The binder covers a surface of the target, a DUF559 domain-containing protein, where a helix near the start of the chain meets neighbouring strands and loops. Arginines there sit among nonpolar side chains. The binder is a helical miniprotein of 92 residues.

Target sequence: MPPHFEIYRRAAGMRRSLTPPEARLWACLKAGGLEGLKFRRQHPIGPYILDFYCPAARLAVEVDGAAHDDPEQIAHDERRTRWLATQSVEVLWVRATDVRDHLDGVLASILRHATGR

Starting design: NKILKMFRKMSKKELKKFLKKEKKEVRKLFKKVMKAGNDPPFMPPAEKFFDLSMNFIEEDEDAEIDEALLEDIAEAMEKYLKYKKKVEKKLQ

Predicted structure:
């Protein structure tokens, strides 16, 4: 059984393991791999943790596994996006299936949003 | 920021080692809070310092130092140390 700190840490949204699509995307984003853009993973901002964040572009990239029917999750995501907008942080949602199957398109979209082109 | 000045006197390798040590101290603090049976919310200053530090620790040794990240870590560490002092006094 993992220590209480590790369980609490994961439940609290601290550093968690990457899912396979997140790991695939991070392999491209880390160390300036997308046109020199500096991304951080699990970036804390206010009450939230962002999957990937580029400070220079003020752009968050979030990997979404599947559509959810949970109204509470949908409402939470909307509050989060609105709050981030008040902080001049744009949120780009990418589907996990697109990361798996259309990675070049995902990267092009991230680059387009980060550069304002 | 006095912490940022201290960081800039360190090599990347020295700074990684320093932050790995501080990561262990964050874990010790979390264990103390959990054992005390308090209902601790997220510990935002410790969480922020931990997460930003992990980004630095996980960087390739050959990668150029990200100065913006270093500044953010220093700011987070200052807030974390103030928070840690308060928590440790409360748990005496």
């Amino acid at each position: 059984m993992p220590p209480h700190f590790e369980i609490y840490r994961r439940a609290a949204g601290m550093r968690r393991s990457l899912t396979p699509p997140e790991a695939r995307l991070w392999a491209c984003l880390k160390a300036g791999g997308l046109e020199g853009l500096k991304f951080r993973r699990q970036h804390p901002i206010g009450p939230y943790i962002l999957d990937f964040y580029c400070p220079a572009a003020r752009l968050a990239v979030e990997v979404d596994g599947a559509a959810h029917d949970d109204p509470e999750q949908i409402a939470h995501d909307e509050r989060r996006t609105r709050w981030l907008a008040t902080q001049s942080v744009e949120v780009l949602w990418v589907r996990a299936t697109d990361v798996r199957d259309h990675l070049d398109g995902v990267l092009a979209s991230i680059l387009r949003h980060a550069t304002g082109r | 920021n006095k912490i940022l000045k201290m960081f800039r006197k360190m090599s990347k390798k020295e700074l990684k080692k320093f932050l790995k040590k501080e990561k262990k101290e964050v874990r010790k603090l979390f264990k103390k809070v959990m054992k005390a049976g308090n209902d601790p919310p997220f510990m935002p200053p410790a969480e922020k310092f931990f997460d930003l530090s992990m980004n630095f620790i996980e960087e390739d040794e050959d990668a150029e130092i990200d100065e913006a990240l270093l500044e953010d870590i220093a700011e987070a560490m200052e807030k974390y140390l103030k928070y840690k002092k308060k928590v440790e006094k409360k748990l005496q």

All structures and binding outcomes here are computed predictions, not experimental measurements. Substitutions always refer to the binder, and each variant is built on the running best, initially the starting design.

## Variant 1

Binder Asp51, in helix 3, rests on target Pro44, and binder Leu69, in helix 4, on target Arg40. Would p.Asp51Glu + p.Leu69Phe be considered an affinity-maturing change?

Prediction: No, it erodes affinity. The model cannot place this variant reliably. Either larger side chain might crowd the interface, but their effects cannot be separated. The starting design stays.

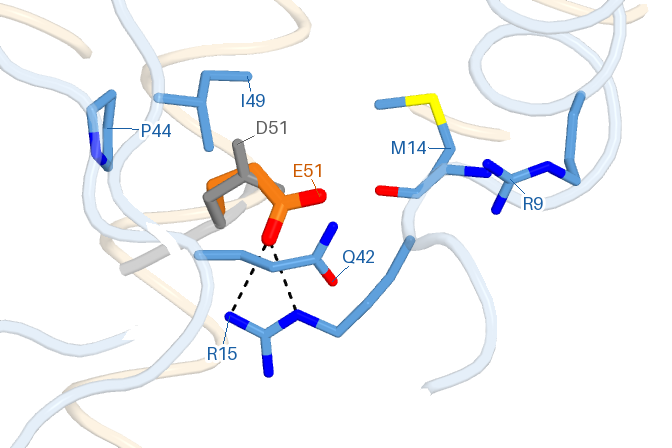
Close-up of p.Asp51Glu with target Arg15, Gln42 and Pro44; the old side chain is gray, the new one orange and target residues blue. Each close-up shows one of several predicted models, with close polar atoms joined by dashes; some don't hold up in repeat predictions, and the text doesn't count them.

## Variant 2

Binder Asn55, in helix 3, lies against target Arg40 and hydrogen-bonds to the backbone of target Arg41. What would you expect from p.Asn55Leu?

Prediction: Weaker binding is likely, so asparagine stays. No dependable bound structure emerges. Leucine is similar in size, but its side chain cannot hydrogen-bond, which may explain the loss.

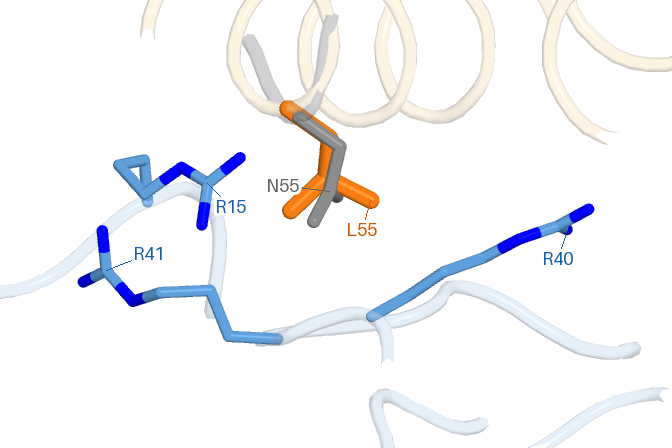
The p.Asn55Leu variant laid onto the earlier design's pose, with target Arg15, Arg40 and Arg41.

## Variant 3

Binder Pro44, early in helix 3, has no lasting contact with the target. Following p.Pro44Tyr, how does the binder compare with the running best?

Prediction: It binds better and becomes the running best. The tyrosine makes no lasting contact either, but the binder shifts, and its Glu47 now meets target Arg10 in a salt bridge. The benefit seems indirect, perhaps because removing proline frees the backbone.

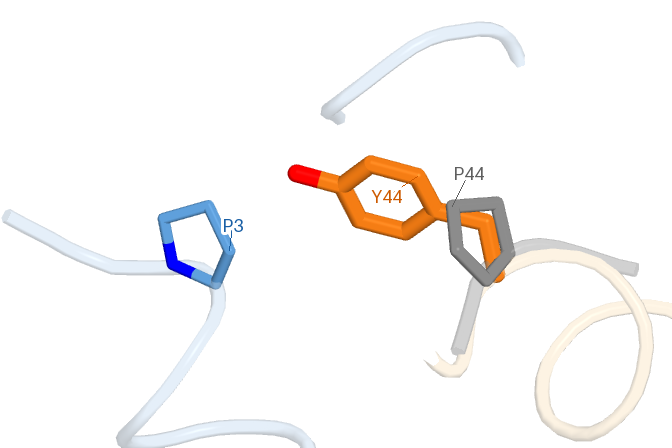
Close-up of p.Pro44Tyr with target Pro3.

## Variant 4

Binder Phe30, in helix 2, touches target Arg10 and Ala11, while binder Asp51 pairs with target Arg10 and touches target Pro44. What affinity change is expected for p.Phe30Arg + p.Asp51Ser?

Prediction: None to speak of, and neither substitution is kept. Binder Arg30 finds no steady partner. Binder Ser51 trades the salt bridge for hydrogen bonds with target Arg15 and the Gln42 backbone. The binder also shifts, bringing its Lys23 to target Gly13 and its Met43 to target Ala12. Gains and losses may cancel.

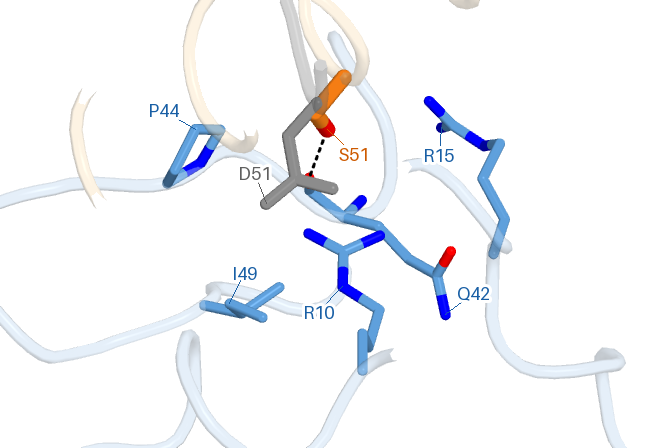
Close-up of p.Asp51Ser with target Arg10, Arg15, Gln42 and Pro44.

## Variant 5

Binder Ala63, in a loop, only grazes target Ala31. Is p.Ala63Glu a good or a bad idea for binding?

Prediction: A good idea; affinity rises, and this becomes the running best. The glutamate settles against target Ala31 and forms a salt bridge with target Lys38. Its length and negative charge probably both help, since alanine can neither reach nor attract the lysine.

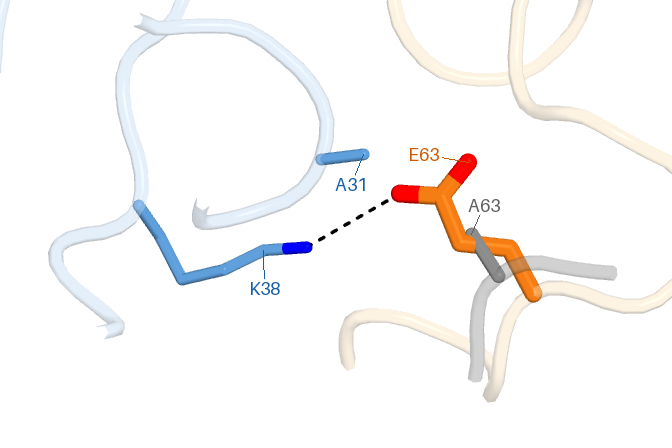
Close-up of p.Ala63Glu with target Ala31 and Lys38.

## Variant 6

Binder Met54, in helix 3, lies along target Arg15, and binder Asp72, in helix 4, forms a salt bridge with target Arg40. Is p.Met54Arg + p.Asp72Leu worth making?

Prediction: Probably not; binding falls sharply, and the pair is dropped. The model finds no convincing placement. Putting a positive charge beside one arginine and removing the acidic partner of another could each hurt.

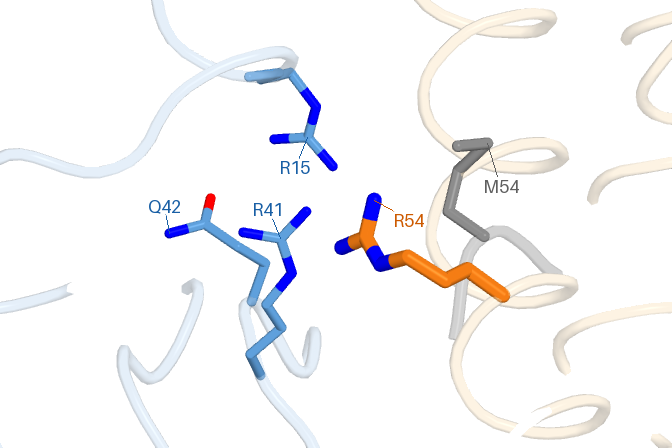
Close-up of p.Met54Arg with target Arg15, Arg41 and Gln42.

## Variant 7

Binder Asn38 sits in a loop without a regular target partner, while binder Glu47, in helix 3, pairs with target Arg10. Would p.Asn38Gly + p.Glu47Tyr mature affinity?

Prediction: No, affinity stays flat, and the running best is unchanged. Neither new residue engages the target consistently. The salt bridge disappears, as does the contact of binder Phe50 with target Gly13, suggesting that these contribute little or that something offsets their loss.

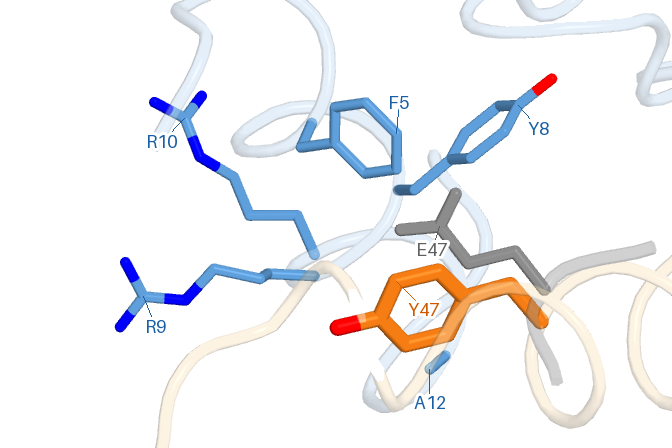
Close-up of p.Glu47Tyr with target Tyr8, Arg9 and Arg10.

## Variant 8

Binder Glu47 still pairs with target Arg10, and binder Asp51 rests on target Pro44. What would you expect if p.Glu47Tyr + p.Asp51Ser were applied?

Prediction: Probably stronger binding, and both substitutions carry forward. The binder shifts, and its Tyr47 nestles among target Ile7, Ala11, Met14, Pro44 and Ile49, hydrogen-bonding to the Met14 backbone. Binder Ser51 bonds to the backbone of target Gln42, and binder Arg27 reaches target Met14. Each substitution brings no gain in its earlier pairing, so they may cooperate, with the small serine letting the ring settle into this nonpolar patch.

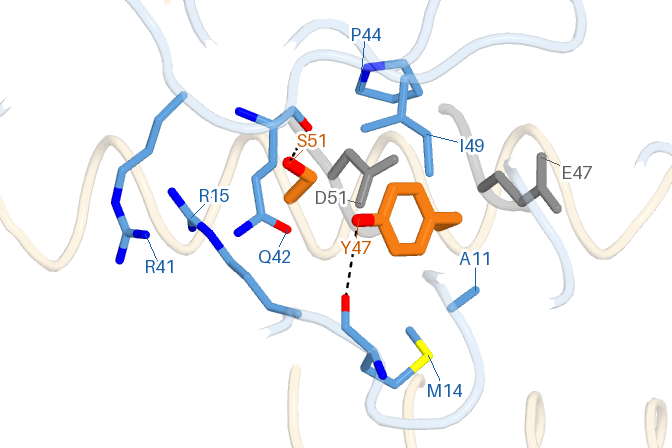
Close-up of p.Glu47Tyr + p.Asp51Ser with target Ala11, Met14, Gln42, Pro44 and Ile49.

## Variant 9

Binder Asn55 touches target Arg40 and bonds to the Arg41 backbone; binder Tyr83, in helix 4, has no stable target contact. How does p.Asn55Asp + p.Tyr83Gln compare with the running best?

Prediction: It binds far worse and is set aside. Binder Asp55 gains a salt bridge with target Arg15 but loses the backbone bond. Like leucine, aspartate lacks asparagine's side-chain hydrogen-bond donor, a plausible shared cause. Binder Gln83 stays off the target, though it could affect the fold.

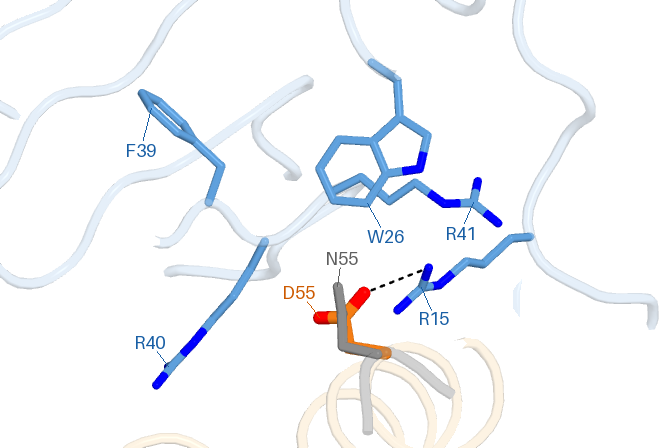
Close-up of p.Asn55Asp with target Arg15, Arg40 and Arg41.

## Variant 10

Binder Leu52, in helix 3, leans on target Arg40. What is the expected affinity change for p.Leu52Gln?

Prediction: A large decrease, so leucine stays. The glutamine merely brushes target Arg40 and His43, and a new contact between binder Pro40 and target Tyr8 does not compensate. Arginine has a hydrocarbon stem as well as a charged tip, and leucine probably suits that stem better than a polar amide does.

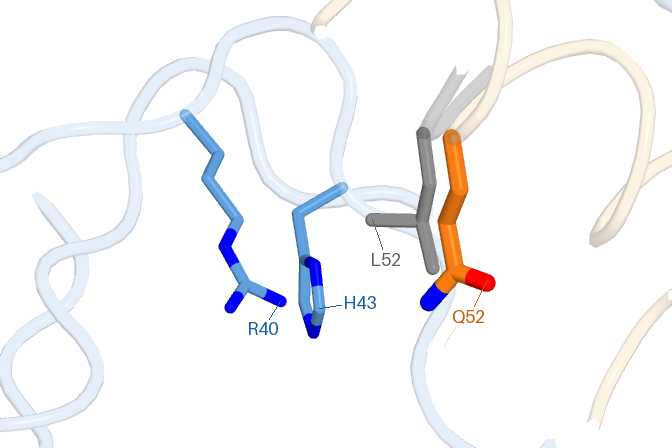
Close-up of p.Leu52Gln with target Arg40 and His43.

## Variant 11

Binder Glu58, in helix 3, forms salt bridges with target Arg15 and Arg41. How about p.Glu58Asp: good idea or bad?

Prediction: Neither, really. Binding holds steady, and glutamate is retained. The shorter aspartate keeps both salt bridges, so charge seems to matter more than reach here.

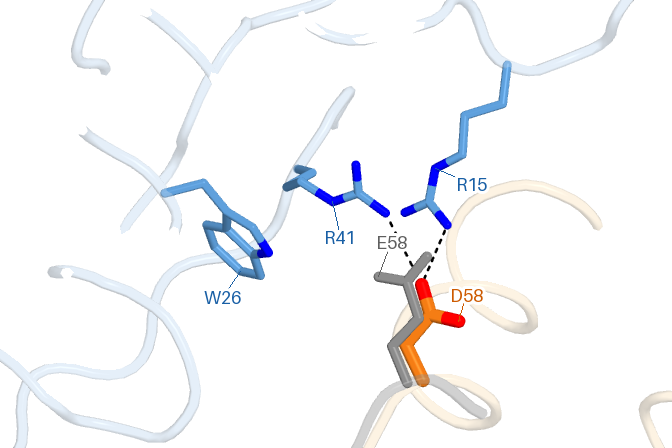
Close-up of p.Glu58Asp with target Arg15, Trp26 and Arg41.

## Variant 12

Binder Asp72 supplies the acidic partner for target Arg40. Would p.Asp72Ser be worth it?

Prediction: Probably not; binding falls steeply, and aspartate stays. The serine loses hold of the target, and binder Leu52 also parts from target Arg40. The salt bridge may position that arginine for packing, which would also fit the loss in the variant containing p.Asp72Leu.

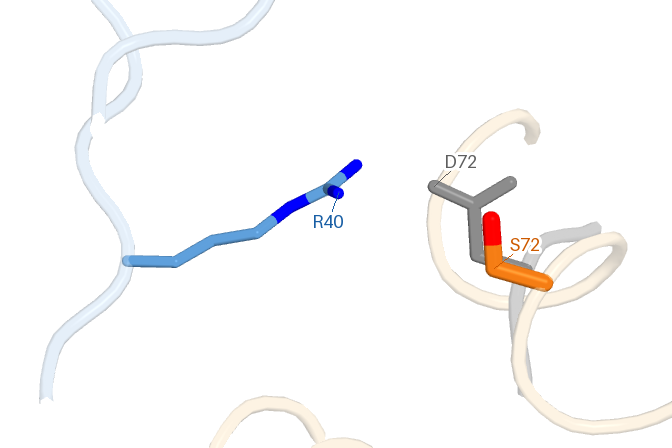
Close-up of p.Asp72Ser with target Arg40.

## Variant 13

Binder Met34, in helix 2, touches target Ala12, and binder Leu52 meets target Arg40. Would p.Met34Val + p.Leu52Glu count as affinity maturation?

Prediction: No, it erodes affinity severely and is discarded. With no trustworthy bound structure, contacts cannot explain the result. The loss with p.Leu52Gln suggests that this position needs a nonpolar residue even beside an arginine, but valine, a poor helix former, may share the blame.

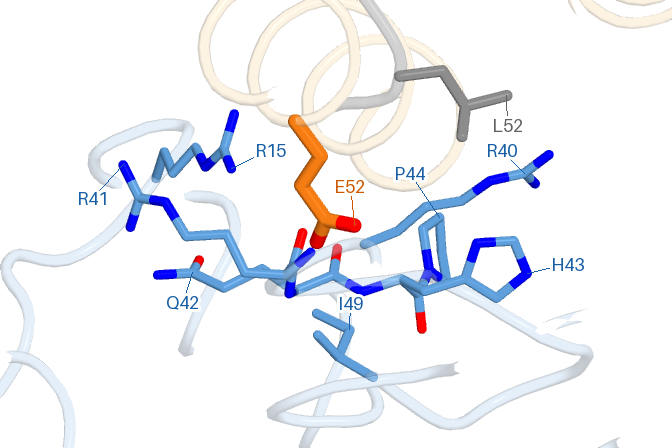
Close-up of p.Leu52Glu, with the variant laid onto the earlier design's pose, showing target Arg40, His43 and Pro44.

## Variant 14

Binder Met54 and Leu69 lie against target Arg15 and Arg40, respectively. What would you expect from p.Met54Glu + p.Leu69Tyr?

Prediction: Much weaker binding is likely, so the running best stands. Both new residues keep those contacts, and the glutamate adds a salt bridge with target Arg15. However, binder Arg27, Leu52 and Asp66 lose touch with target Met14, Arg40 and Lys38, respectively. Disturbed packing, from either substitution, may outweigh the added charge pair.

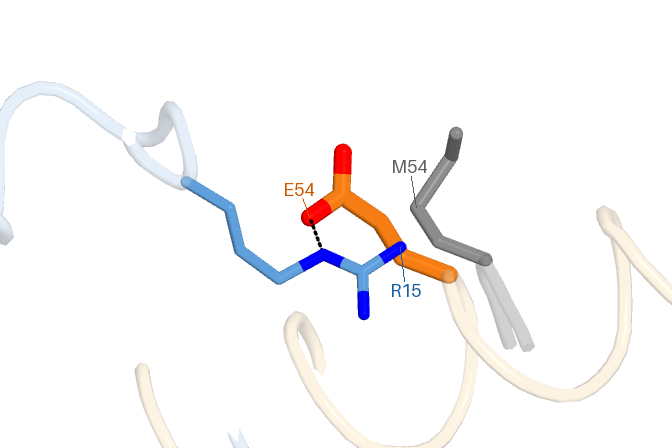
Close-up of p.Met54Glu with target Arg15.

## Variant 15

Binder Met34 touches target Ala12, and binder Tyr44 by now lies over target Pro44, Ile45 and Gly46. Following p.Met34Leu + p.Tyr44Arg, how does binding compare with the running best?

Prediction: It binds better, and both substitutions are kept. Binder Leu34 holds target Ala12 and adds target Tyr8. Binder Arg44 turns to that same tyrosine, lying against it and forming a hydrogen bond. Enclosing this ring plausibly explains the gain, though neither substitution can be credited alone.

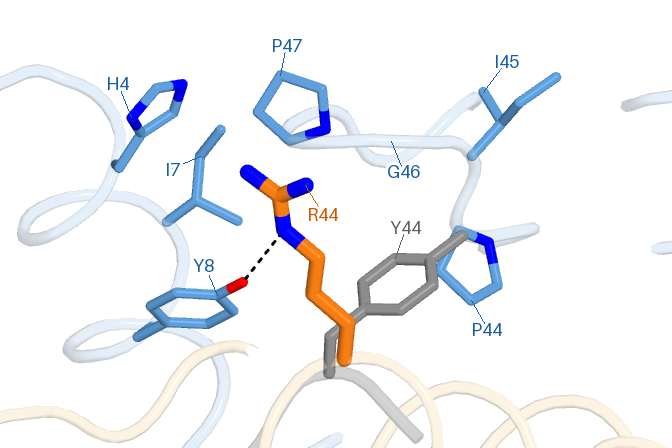
Close-up of p.Tyr44Arg with target Tyr8, Pro44, Ile45 and Gly46.

## Variant 16

Binder Ser51 touches target Pro44 and hydrogen-bonds to the backbone of target Gln42. Is p.Ser51Asp a good or a bad idea?

Prediction: A bad idea; binding drops, and serine stays. Aspartate gains a salt bridge with target Arg10 but loses the backbone bond, and the binder shifts so that its Arg27 and Phe30 leave target Met14. A small, neutral hydrogen-bond donor appears to suit this spot better than an acid.

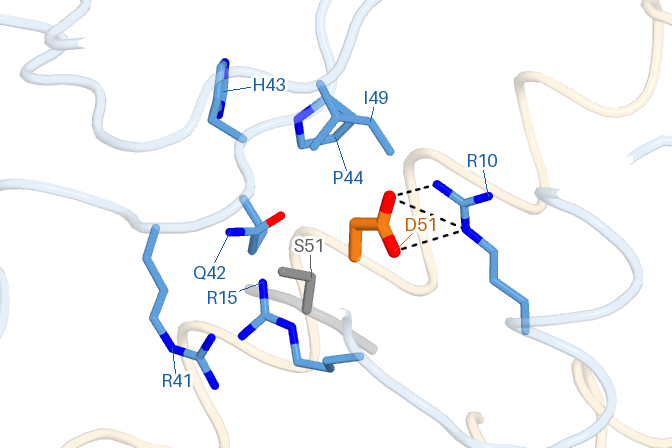
Close-up of p.Ser51Asp with target Arg10, Gln42 and Pro44.

## What does this target want from a binder?

Variant 15 is the best overall and is predicted to bind far better than the starting design. Relative to that start, it carries p.Met34Leu + p.Pro44Arg + p.Glu47Tyr + p.Asp51Ser + p.Ala63Glu.

Final design: NKILKMFRKMSKKELKKFLKKEKKEVRKLFKKVLKAGNDPPFMRPAYKFFSLSMNFIEEDEDEEIDEALLEDIAEAMEKYLKYKKKVEKKLQ

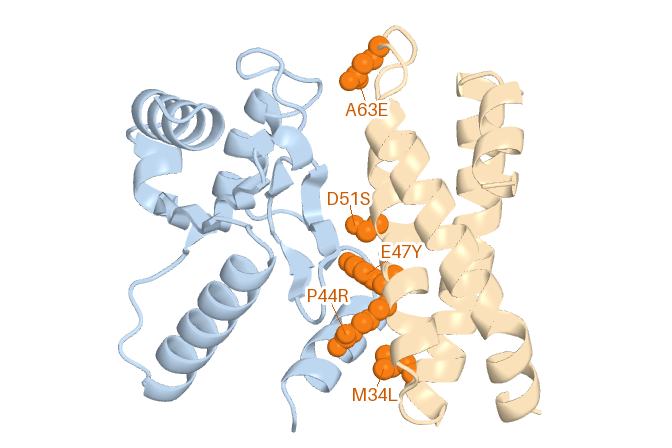
The final complex, with the target pale blue, the binder pale orange and side chains that differ from the start as orange spheres.

The predictions favor an interface centred on binder helix 3, with Tyr47 filling the nonpolar patch around target Met14 and Pro44. Binder Ser51 and Asn55 supply neutral polar groups that bond to the backbone of target Gln42 and Arg41. Nearby, binder Leu34 and Arg44 are favored as a pair around target Tyr8.

The target's basic residues appear to need both packing and complementary charge. Target Arg40 is best served by binder Leu52 and Leu69 together with the acidic Asp72, and target Arg15 by binder Met54 with either acid at position 58. Binder Glu63 extends the interface to target Lys38.

The predictions disfavor polar residues at binder position 52, an acid at 51, and loss of the amide at 55 or the acid at 72. Charges at 54 and aromatic rings at 69 also look risky, though they appear only in paired substitutions. Even on this arginine-rich surface, an extra salt bridge is not expected to pay when it costs packing or a backbone hydrogen bond.